The target was a glyoxalase/fosfomycin resistance/dioxygenase domain-containing protein from Pseudomonadota.

Target sequence: MDQILAIRPFVPAKDFDASKRFYRALGFTLTHEDESIAILKLGSFSFILQNFYAKEFAENCMIQLLVRDVDSWWQKTKPGELVEQFSVNAPREPALQSWGMKVGFIFDPSGVLWHVAEVPF

Starting nanobody (VHH), numbered sequentially along the chain: QVQLVEYGGGSVQAGGYLRLSCVASGSISGINAYGWYRQAPGKERELVASILRSGKTVYADSVKGRFTISRDNAKNTVYLQMNSLKPEDTAVYYCAASSPHGPDPDYWGQGTQVTVSS

Computed backbone of the complex, before any changes:
């Protein structure tokens, strides 16, 4: 337990530079990069953006961002404003989902799907 | 490919009841959840109730205690028992099926009208 410092998923990028800009606009901080990867951090959480793309991987890659109040987060972040700038699929506003969570959906430039989900507490 | 067909819509007076049925056919072994959605004129489509493969059920707050979702696996049929109906329940009701956790259900029925008069 105390030997484990982090878990970092690898997330694909069709256009590596565009994806870096997208995640920075979404509020992530770029903490390390080279030609192959970038480490993107939000608070104490991070993932590895990789300069690698396969359609089946990207379009089946899903990440859950668990938040305390999804409506509040959505109003502050305004993910709909990224659509035209990054040519991403339109986000879906937070709503009750069939599995019982309230979730908003955000697509990145590579088709990676983010579930911005409200904690069930 | 999955086909969903709704039955049981109609007109009732407030306080009445209706039972909707949704018959599923095709490649249904991969379906994780069935749900009932509704859309009133000028409103967005909303989840009413869902039932997962595990048997877990989910209800919108507006229908809790009045509506019950259930399934009959032998008939590949999902039911929505709607009791204590209110004029606010007037909508087109759609059956839907989802295989992965995506932003939208993968399959939709044609819809059935439910009208509740005061």
């Amino acid at each position: 337990m105390d030997q484990i410092l982090a878990i970092r998923p690898f997330v694909p990028a069709k256009d590596f530079d565009a994806s870096k800009r997208f995640y920075r606009a979404l509020g992530f901080t770029l903490t390390h990069e080279d030609e192959s990867i970038a480490i993107l951090k939000l608070g104490s959480f991070s993932f590895i953006l990789q300069n690698f793309y396969a359609k089946e991987f990207a379009e089946n890659c899903m990440i859950q961002l668990l938040v305390r109040d999804v409506d509040s987060w959505w109003q502050k972040t305004k993910p709909g404003e990224l659509v035209e700038q990054f040519s991403v699929n339109a986000p879906r506003e937070p709503a009750l989902q069939s599995w019982g969570m309230k979730v908003g959906f955000i697509f990145d430039p590579s088709g990676v799907l983010w579930h911005v989900a409200e904690v069930p507490f | 490919q999955v086909q969903l067909v709704e039955y049981g819509g109609g007109s009732v007076q407030a306080g009445g009841y209706l039972r909707l049925s949704c018959v599923a056919s095709g490649s249904i072994s991969g379906i994780n959840a069935y749900g009932w959605y509704r859309q009133a004129p000028g409103k967005e489509r909303e989840l009413v109730a869902s039932i997962l493969r595990s048997g877990k059920t989910v209800y919108a707050d507006s229908v809790k205690g009045r509506f019950t979702i259930s399934r009959d696996n032998a008939k590949n049929t999902v039911y929505l028992q709607m009791n204590s109906l209110k004029p606010e329940d007037t909508a087109v009701y759609y059956c839907a099926a989802s295989s992965p956790h995506g932003p939208d259900p993968d399959y939709w029925g044609q819809g059935t009208q439910v009208t509740v008069s005061s």

All structures and binding changes described here were computed, and none was observed in an experiment.

The first step made the edit S50Q in the binder's CDR2, and its predicted effect was strongly negative. Binder S50 had rested against target S98 and hydrogen-bonded to its backbone. With glutamine there, the nanobody could not be placed reliably on the target, leaving no new contacts to examine. A serine that close to the target's main chain probably left little room for a longer side chain. The starting sequence remained the working design.

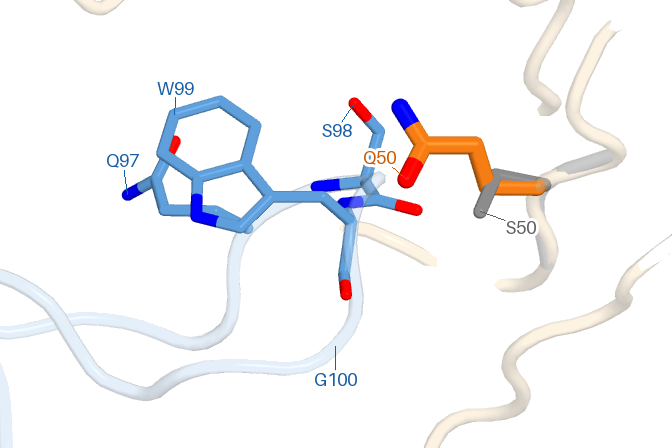
S50Q laid onto the earlier design's pose, with the old side chain in gray, the new one in orange and target Q97, S98, W99 and G100 in blue. Here and below, any dashes link polar atoms that lie close in one sampled model; the text goes by what most predictions agree on, which may be fewer bonds.

L52F+G102D, pairing a CDR2 edit with one in CDR3, was heavily disfavored by the calculation. Binder L52 had packed against target W99, while binder G102 had only grazed target Q97, W99 and F105. The variant gave no trustworthy binding geometry. The phenyl ring may have crowded W99, or the aspartate may have put negative charge in an unsuitable spot, but the two effects could not be separated. Neither edit was kept.

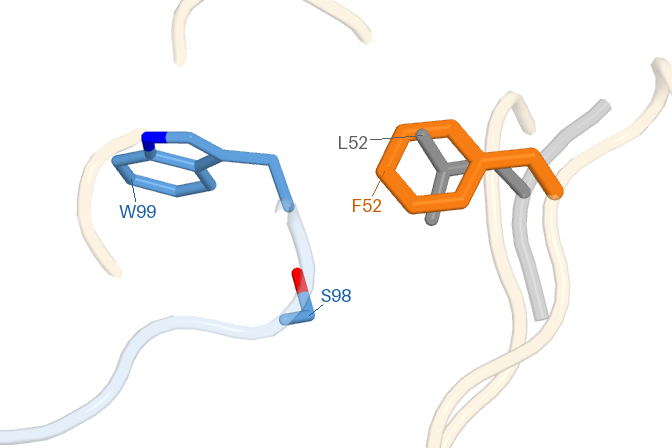
The L52F edit with target S98 and W99.

G102R was computed to be favorable. Where glycine had offered no side chain, arginine hydrogen-bonded to target N60 and to the backbone of target E59, and lay against target M62. The neighboring binder P103 also gained contact with target R92. Arginine's length apparently let CDR3 reach a new patch of the surface, and its positive charge may have suited the surroundings of the acidic E59. The edit entered the working design.

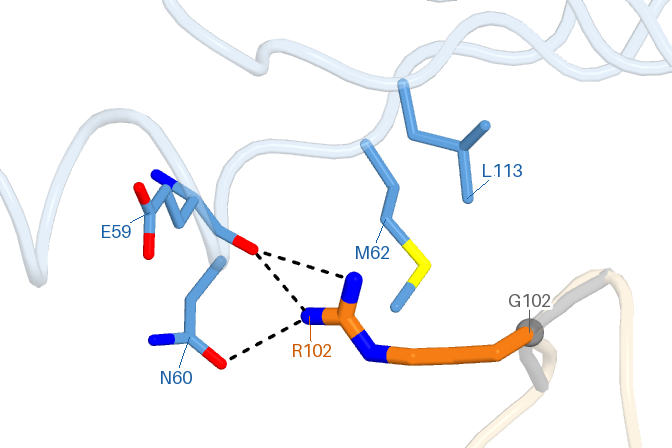
G102R with target E59, N60, M62 and L113.

The next step, S98D+H101Y in the binder's CDR3, had a positive predicted effect. Binder S98 had only brushed the target's own S98, and the aspartate found no lasting partner. At binder position 101, tyrosine preserved the histidine's packing against target W99 and its backbone hydrogen bond to target H115, while adding contact with target M62. The larger ring was a plausible source of the gain, although neither edit was tested alone. Both were carried forward.

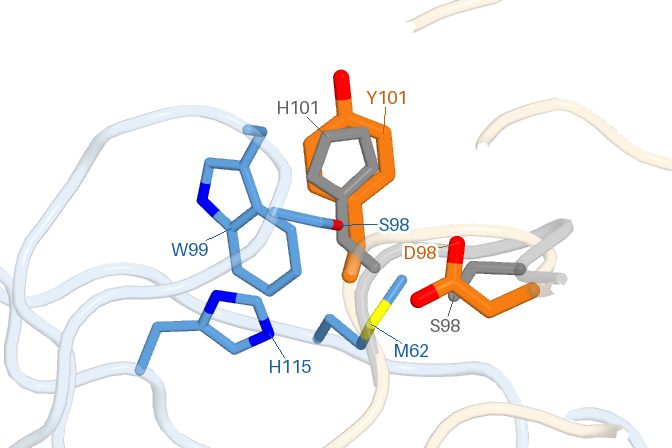
S98D+H101Y with target M62, S98, W99 and H115.

The calculation disfavored P103F+D104Q. Binder P103 had sat against target R92, F105 and F107, and binder D104 had formed a salt bridge with R92. Phenylalanine retained those partners, reached target L113 and added a backbone hydrogen bond to R92. The neutral glutamine, however, hardly met R92, and binder R102 lost its hydrogen bond to target N60. Losing the charge pair, the proline's rigidity or both may have outweighed the extra packing. The pair was discarded.

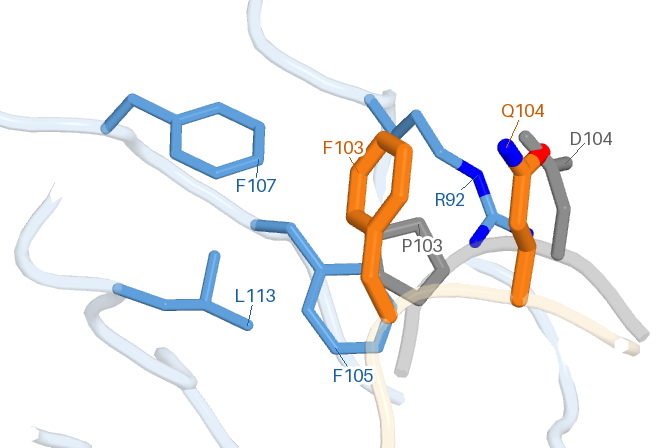
P103F+D104Q with target R92, F105, F107 and L113.

K56R, in CDR2, was computed to be neutral. Lysine had donated a hydrogen bond to the backbone of target W99, and arginine did the same. Either long, positively charged side chain seemed able to serve that main-chain carbonyl, and the working design retained K56.

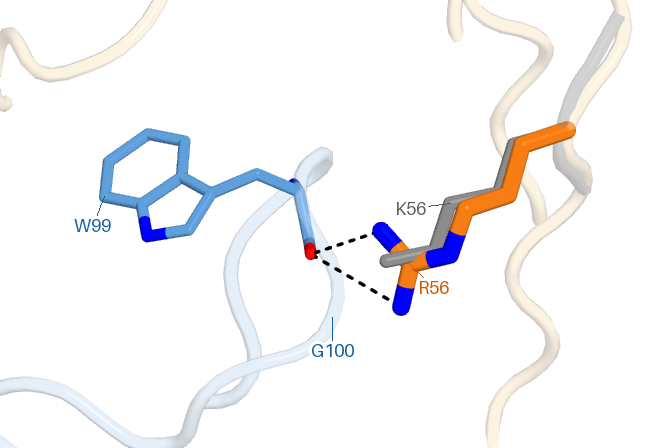
K56R with target W99 and G100.

In CDR1, N32F left the prediction essentially unchanged. The asparagine had made no persistent contact, whereas phenylalanine leaned on target W99, and binder D98 gained a hydrogen bond to target S98. The contacts did not explain why these additions brought no benefit. The edit was not adopted.

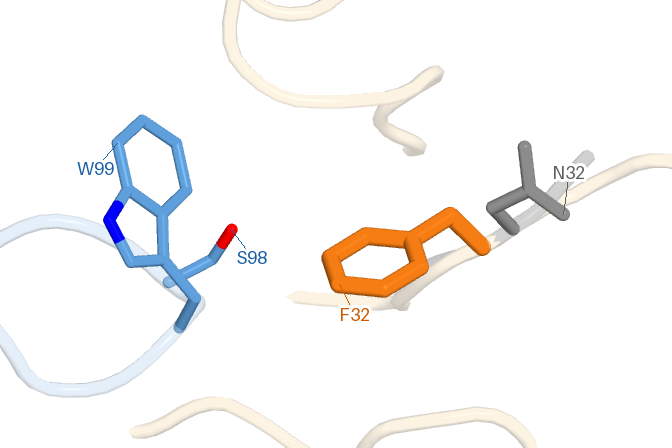
N32F with target S98 and W99.

Y34R, also in CDR1, was neither favored nor disfavored by the calculation. Neither side chain engaged the target consistently, which probably accounted for the tolerance of such a different residue. Elsewhere, binder L52 picked up packing against target W99 and binder D98 a hydrogen bond to target S98, without a net gain. Y34 stayed in the working design.

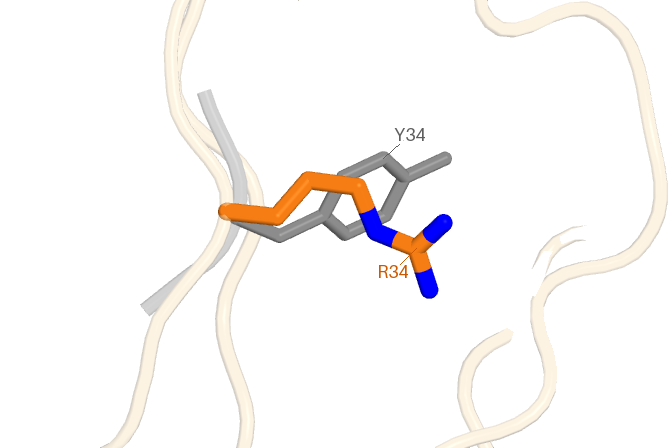
Y34R, with no target residue near enough to be drawn.

The predicted effect of Y101W in CDR3 was negligible. Tryptophan reproduced the tyrosine's packing against target M62 and W99, along with the backbone hydrogen bond to target H115. The site appeared to accept a bigger aromatic ring without offering it anything new, so tyrosine was retained.

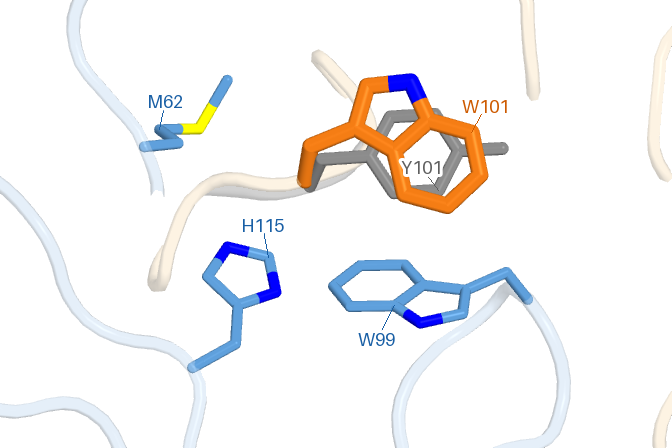
Y101W with target M62, W99 and H115.

One position earlier in the loop, P100S was favored by the calculation. Binder P100 had pressed against target W99, while the serine only skimmed target M62. Binder L52 gained packing against W99, and binder R102 lost its hydrogen bond to target N60. These exchanges did not clearly explain the improvement, though removing the proline's backbone constraint may have let CDR3 settle more comfortably. The working design now carried S98D+P100S+H101Y+G102R.

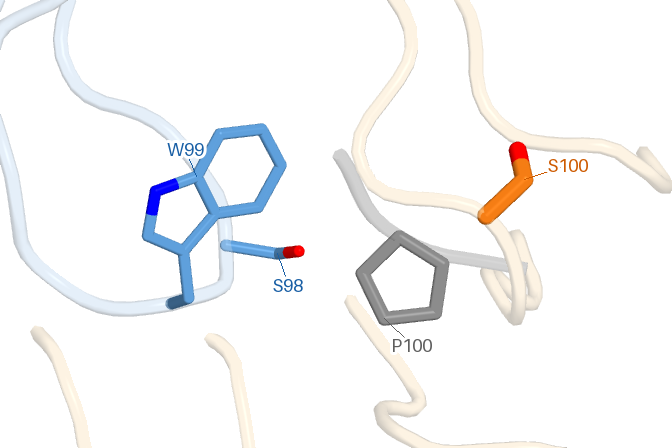
P100S with target S98 and W99.

K56R was tried on this new background and had no appreciable predicted effect. Here binder K56 made only glancing contact with target W99, and arginine restored the hydrogen bond to that residue's backbone. Such a bond may be worth little when water can satisfy the same groups. The edit was left out.

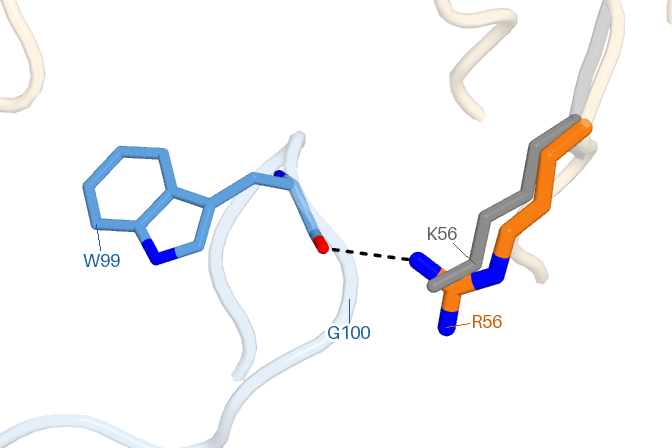
K56R beside target W99 and G100.

Y101W+P103L was computed to be strongly unfavorable. Tryptophan held the tyrosine's contacts with target W99 and H115, and leucine held the proline's with target R92, F105 and F107 while adding L113. Binder K56 gained a hydrogen bond to the W99 backbone, but binder L47, in the framework, lost contact with target Q97. Because Y101W alone had been neutral, suspicion fell on P103L, perhaps because proline helped to shape the loop. That earlier test had preceded P100S, however, so the attribution remained tentative. Both edits were dropped.

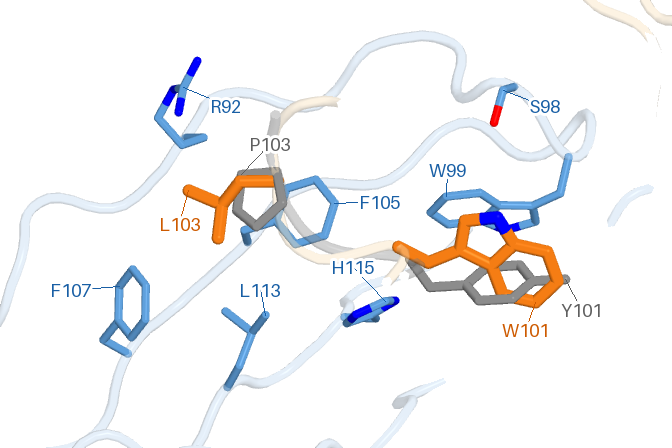
Y101W+P103L with target R92, S98, W99, F105, F107, L113 and H115.

For D98Y+Y101I, the predicted effect was large and negative. Binder D98 had lightly touched target S98 and W99, and the tyrosine packed against S98. Isoleucine at binder position 101 kept the W99 contact and the backbone hydrogen bond to target H115, and also lay against H115. Around them, binder L52 came away from W99, binder P103 traded target F107 for L113, and binder K56 and R102 gained hydrogen bonds to the W99 backbone and target N60, respectively. Added bulk at 98, or a β-branched residue replacing the flat ring at 101, may have shifted the loop into a poorer fit. The working design stayed as it was.

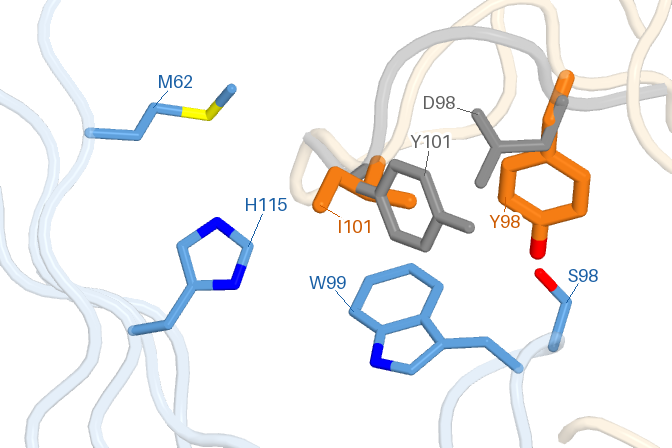
D98Y+Y101I with target M62, S98, W99 and H115.

K56R+S100T came out neutral in the calculation. Arginine again turned the lysine's faint contact with target W99 into a hydrogen bond to its backbone, and threonine, like serine, only just reached target M62. Both edits conserved the side chain's character, which likely explained the flat response. Neither was carried forward.

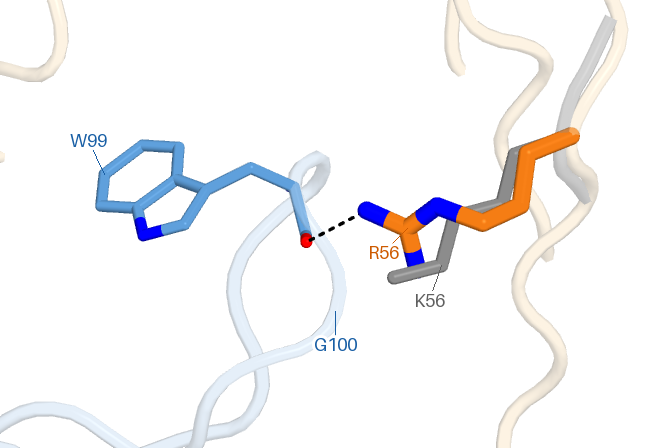
The K56R edit with target W99 and G100.

A further step repeated Y34R, now with binder S100 in place, and the predicted effect was again negligible. Tyrosine and arginine both lacked a stable target partner, suggesting that this CDR1 position contributed little to the interface. The working design kept its tyrosine.

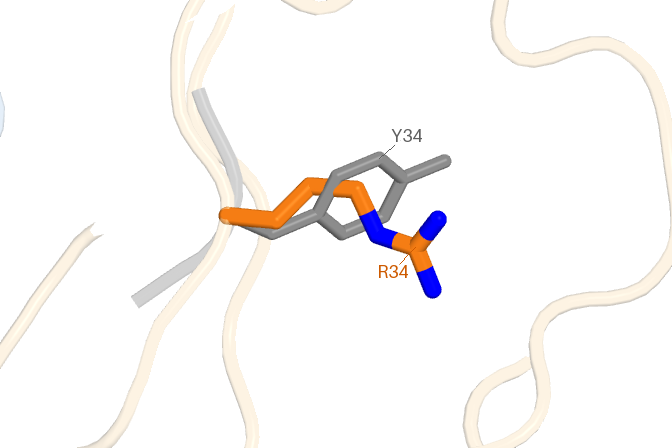
Y34R, with no target residue within drawing range.

L52V in CDR2 was computed to be neither favorable nor unfavorable. Valine rested on target W99 as leucine had, and binder D98 also gained packing there. A smaller aliphatic side chain seemed sufficient to meet the indole ring, but with no advantage to the edit, L52 remained.

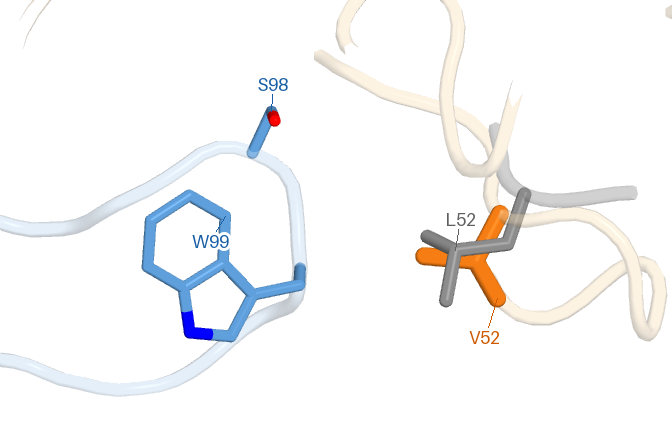
L52V with target S98 and W99.

R102Y in CDR3 was disfavored by the calculation. In the working design, the arginine hydrogen-bonded to the backbone of target E59 and lay along target L113. Tyrosine did both and also packed against target M62, so the contacts alone did not account for the decline. Arginine's positive charge near E59, or its flexibility, may have supplied something that a neutral ring could not. The edit was rejected.

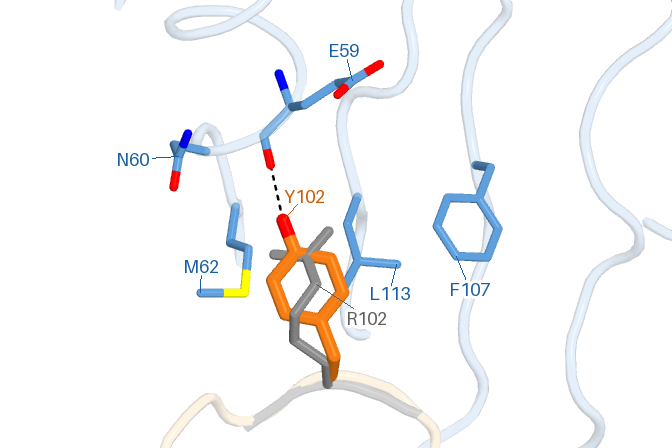
R102Y with target E59, N60, M62, F107 and L113.

At the same position, R102S had a negative predicted effect. Serine gave up the hydrogen bond to the target's E59 backbone and the contact with target L113, and merely grazed target W99 and F105, much as the original glycine had. Binder P103 gained contact with L113, but this did not make up the loss. Serine was presumably too short to bridge the gap, and it also lacked the charge. R102 was kept.

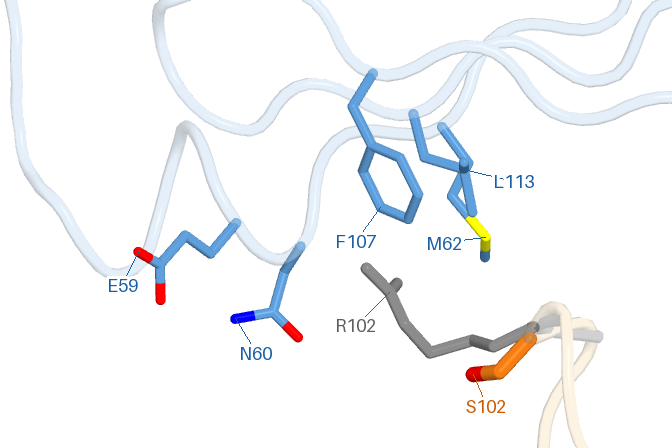
R102S with target E59, N60, M62, F107 and L113.

The best design overall was the starting nanobody with S98D+P100S+H101Y+G102R, all in CDR3. The calculation strongly favored it over the start, and its interface was predicted with confidence.

Final sequence: QVQLVEYGGGSVQAGGYLRLSCVASGSISGINAYGWYRQAPGKERELVASILRSGKTVYADSVKGRFTISRDNAKNTVYLQMNSLKPEDTAVYYCAADSSYRPDPDYWGQGTQVTVSS

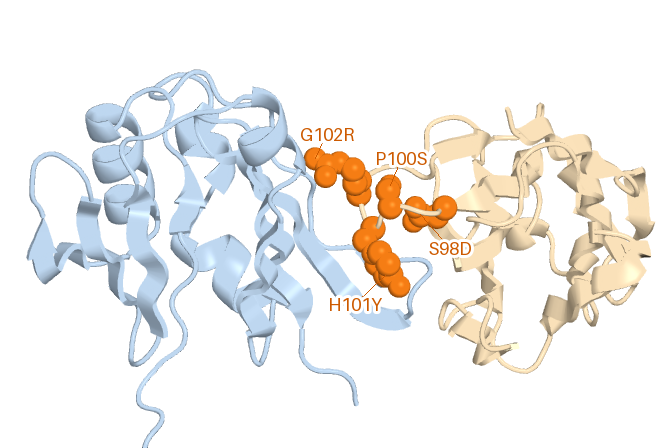
The whole final complex, with the target in pale blue, the binder in pale orange and the side chains that differ from the start as orange spheres.

Taken together, the predictions favored a binder that held the target's L96 to G100 stretch with its framework and CDR2. Binder L47 and V58 supplied hydrophobic packing around target L96, although neither was varied. The small S50 hydrogen-bonded to the backbone of target S98, and an aliphatic residue at binder position 52, either leucine or valine, met target W99.

In CDR3, the predictions favored tyrosine or tryptophan at 101, packing against target W99 with a backbone hydrogen bond to target H115. Arginine was the best residue tried at 102, where it reached the backbone of target E59 and lay along target L113. The preferred pair after it was proline at 103, against target R92, F105 and F107, and aspartate at 104, forming a salt bridge with R92. At binder position 100, a small polar residue was preferred to proline, while aspartate at 98 was accommodated without any demonstrated benefit of its own.

The edits to avoid, according to the calculation, were glutamine at 50, tyrosine or serine in place of R102, and the pairs L52F+G102D, P103F+D104Q, Y101W+P103L and D98Y+Y101I. Those tried at binder positions 32, 34 and 56 made little difference. Extra contacts were often not enough to improve predicted binding, which appeared to depend more on the shape of CDR3 and the placement of its charges.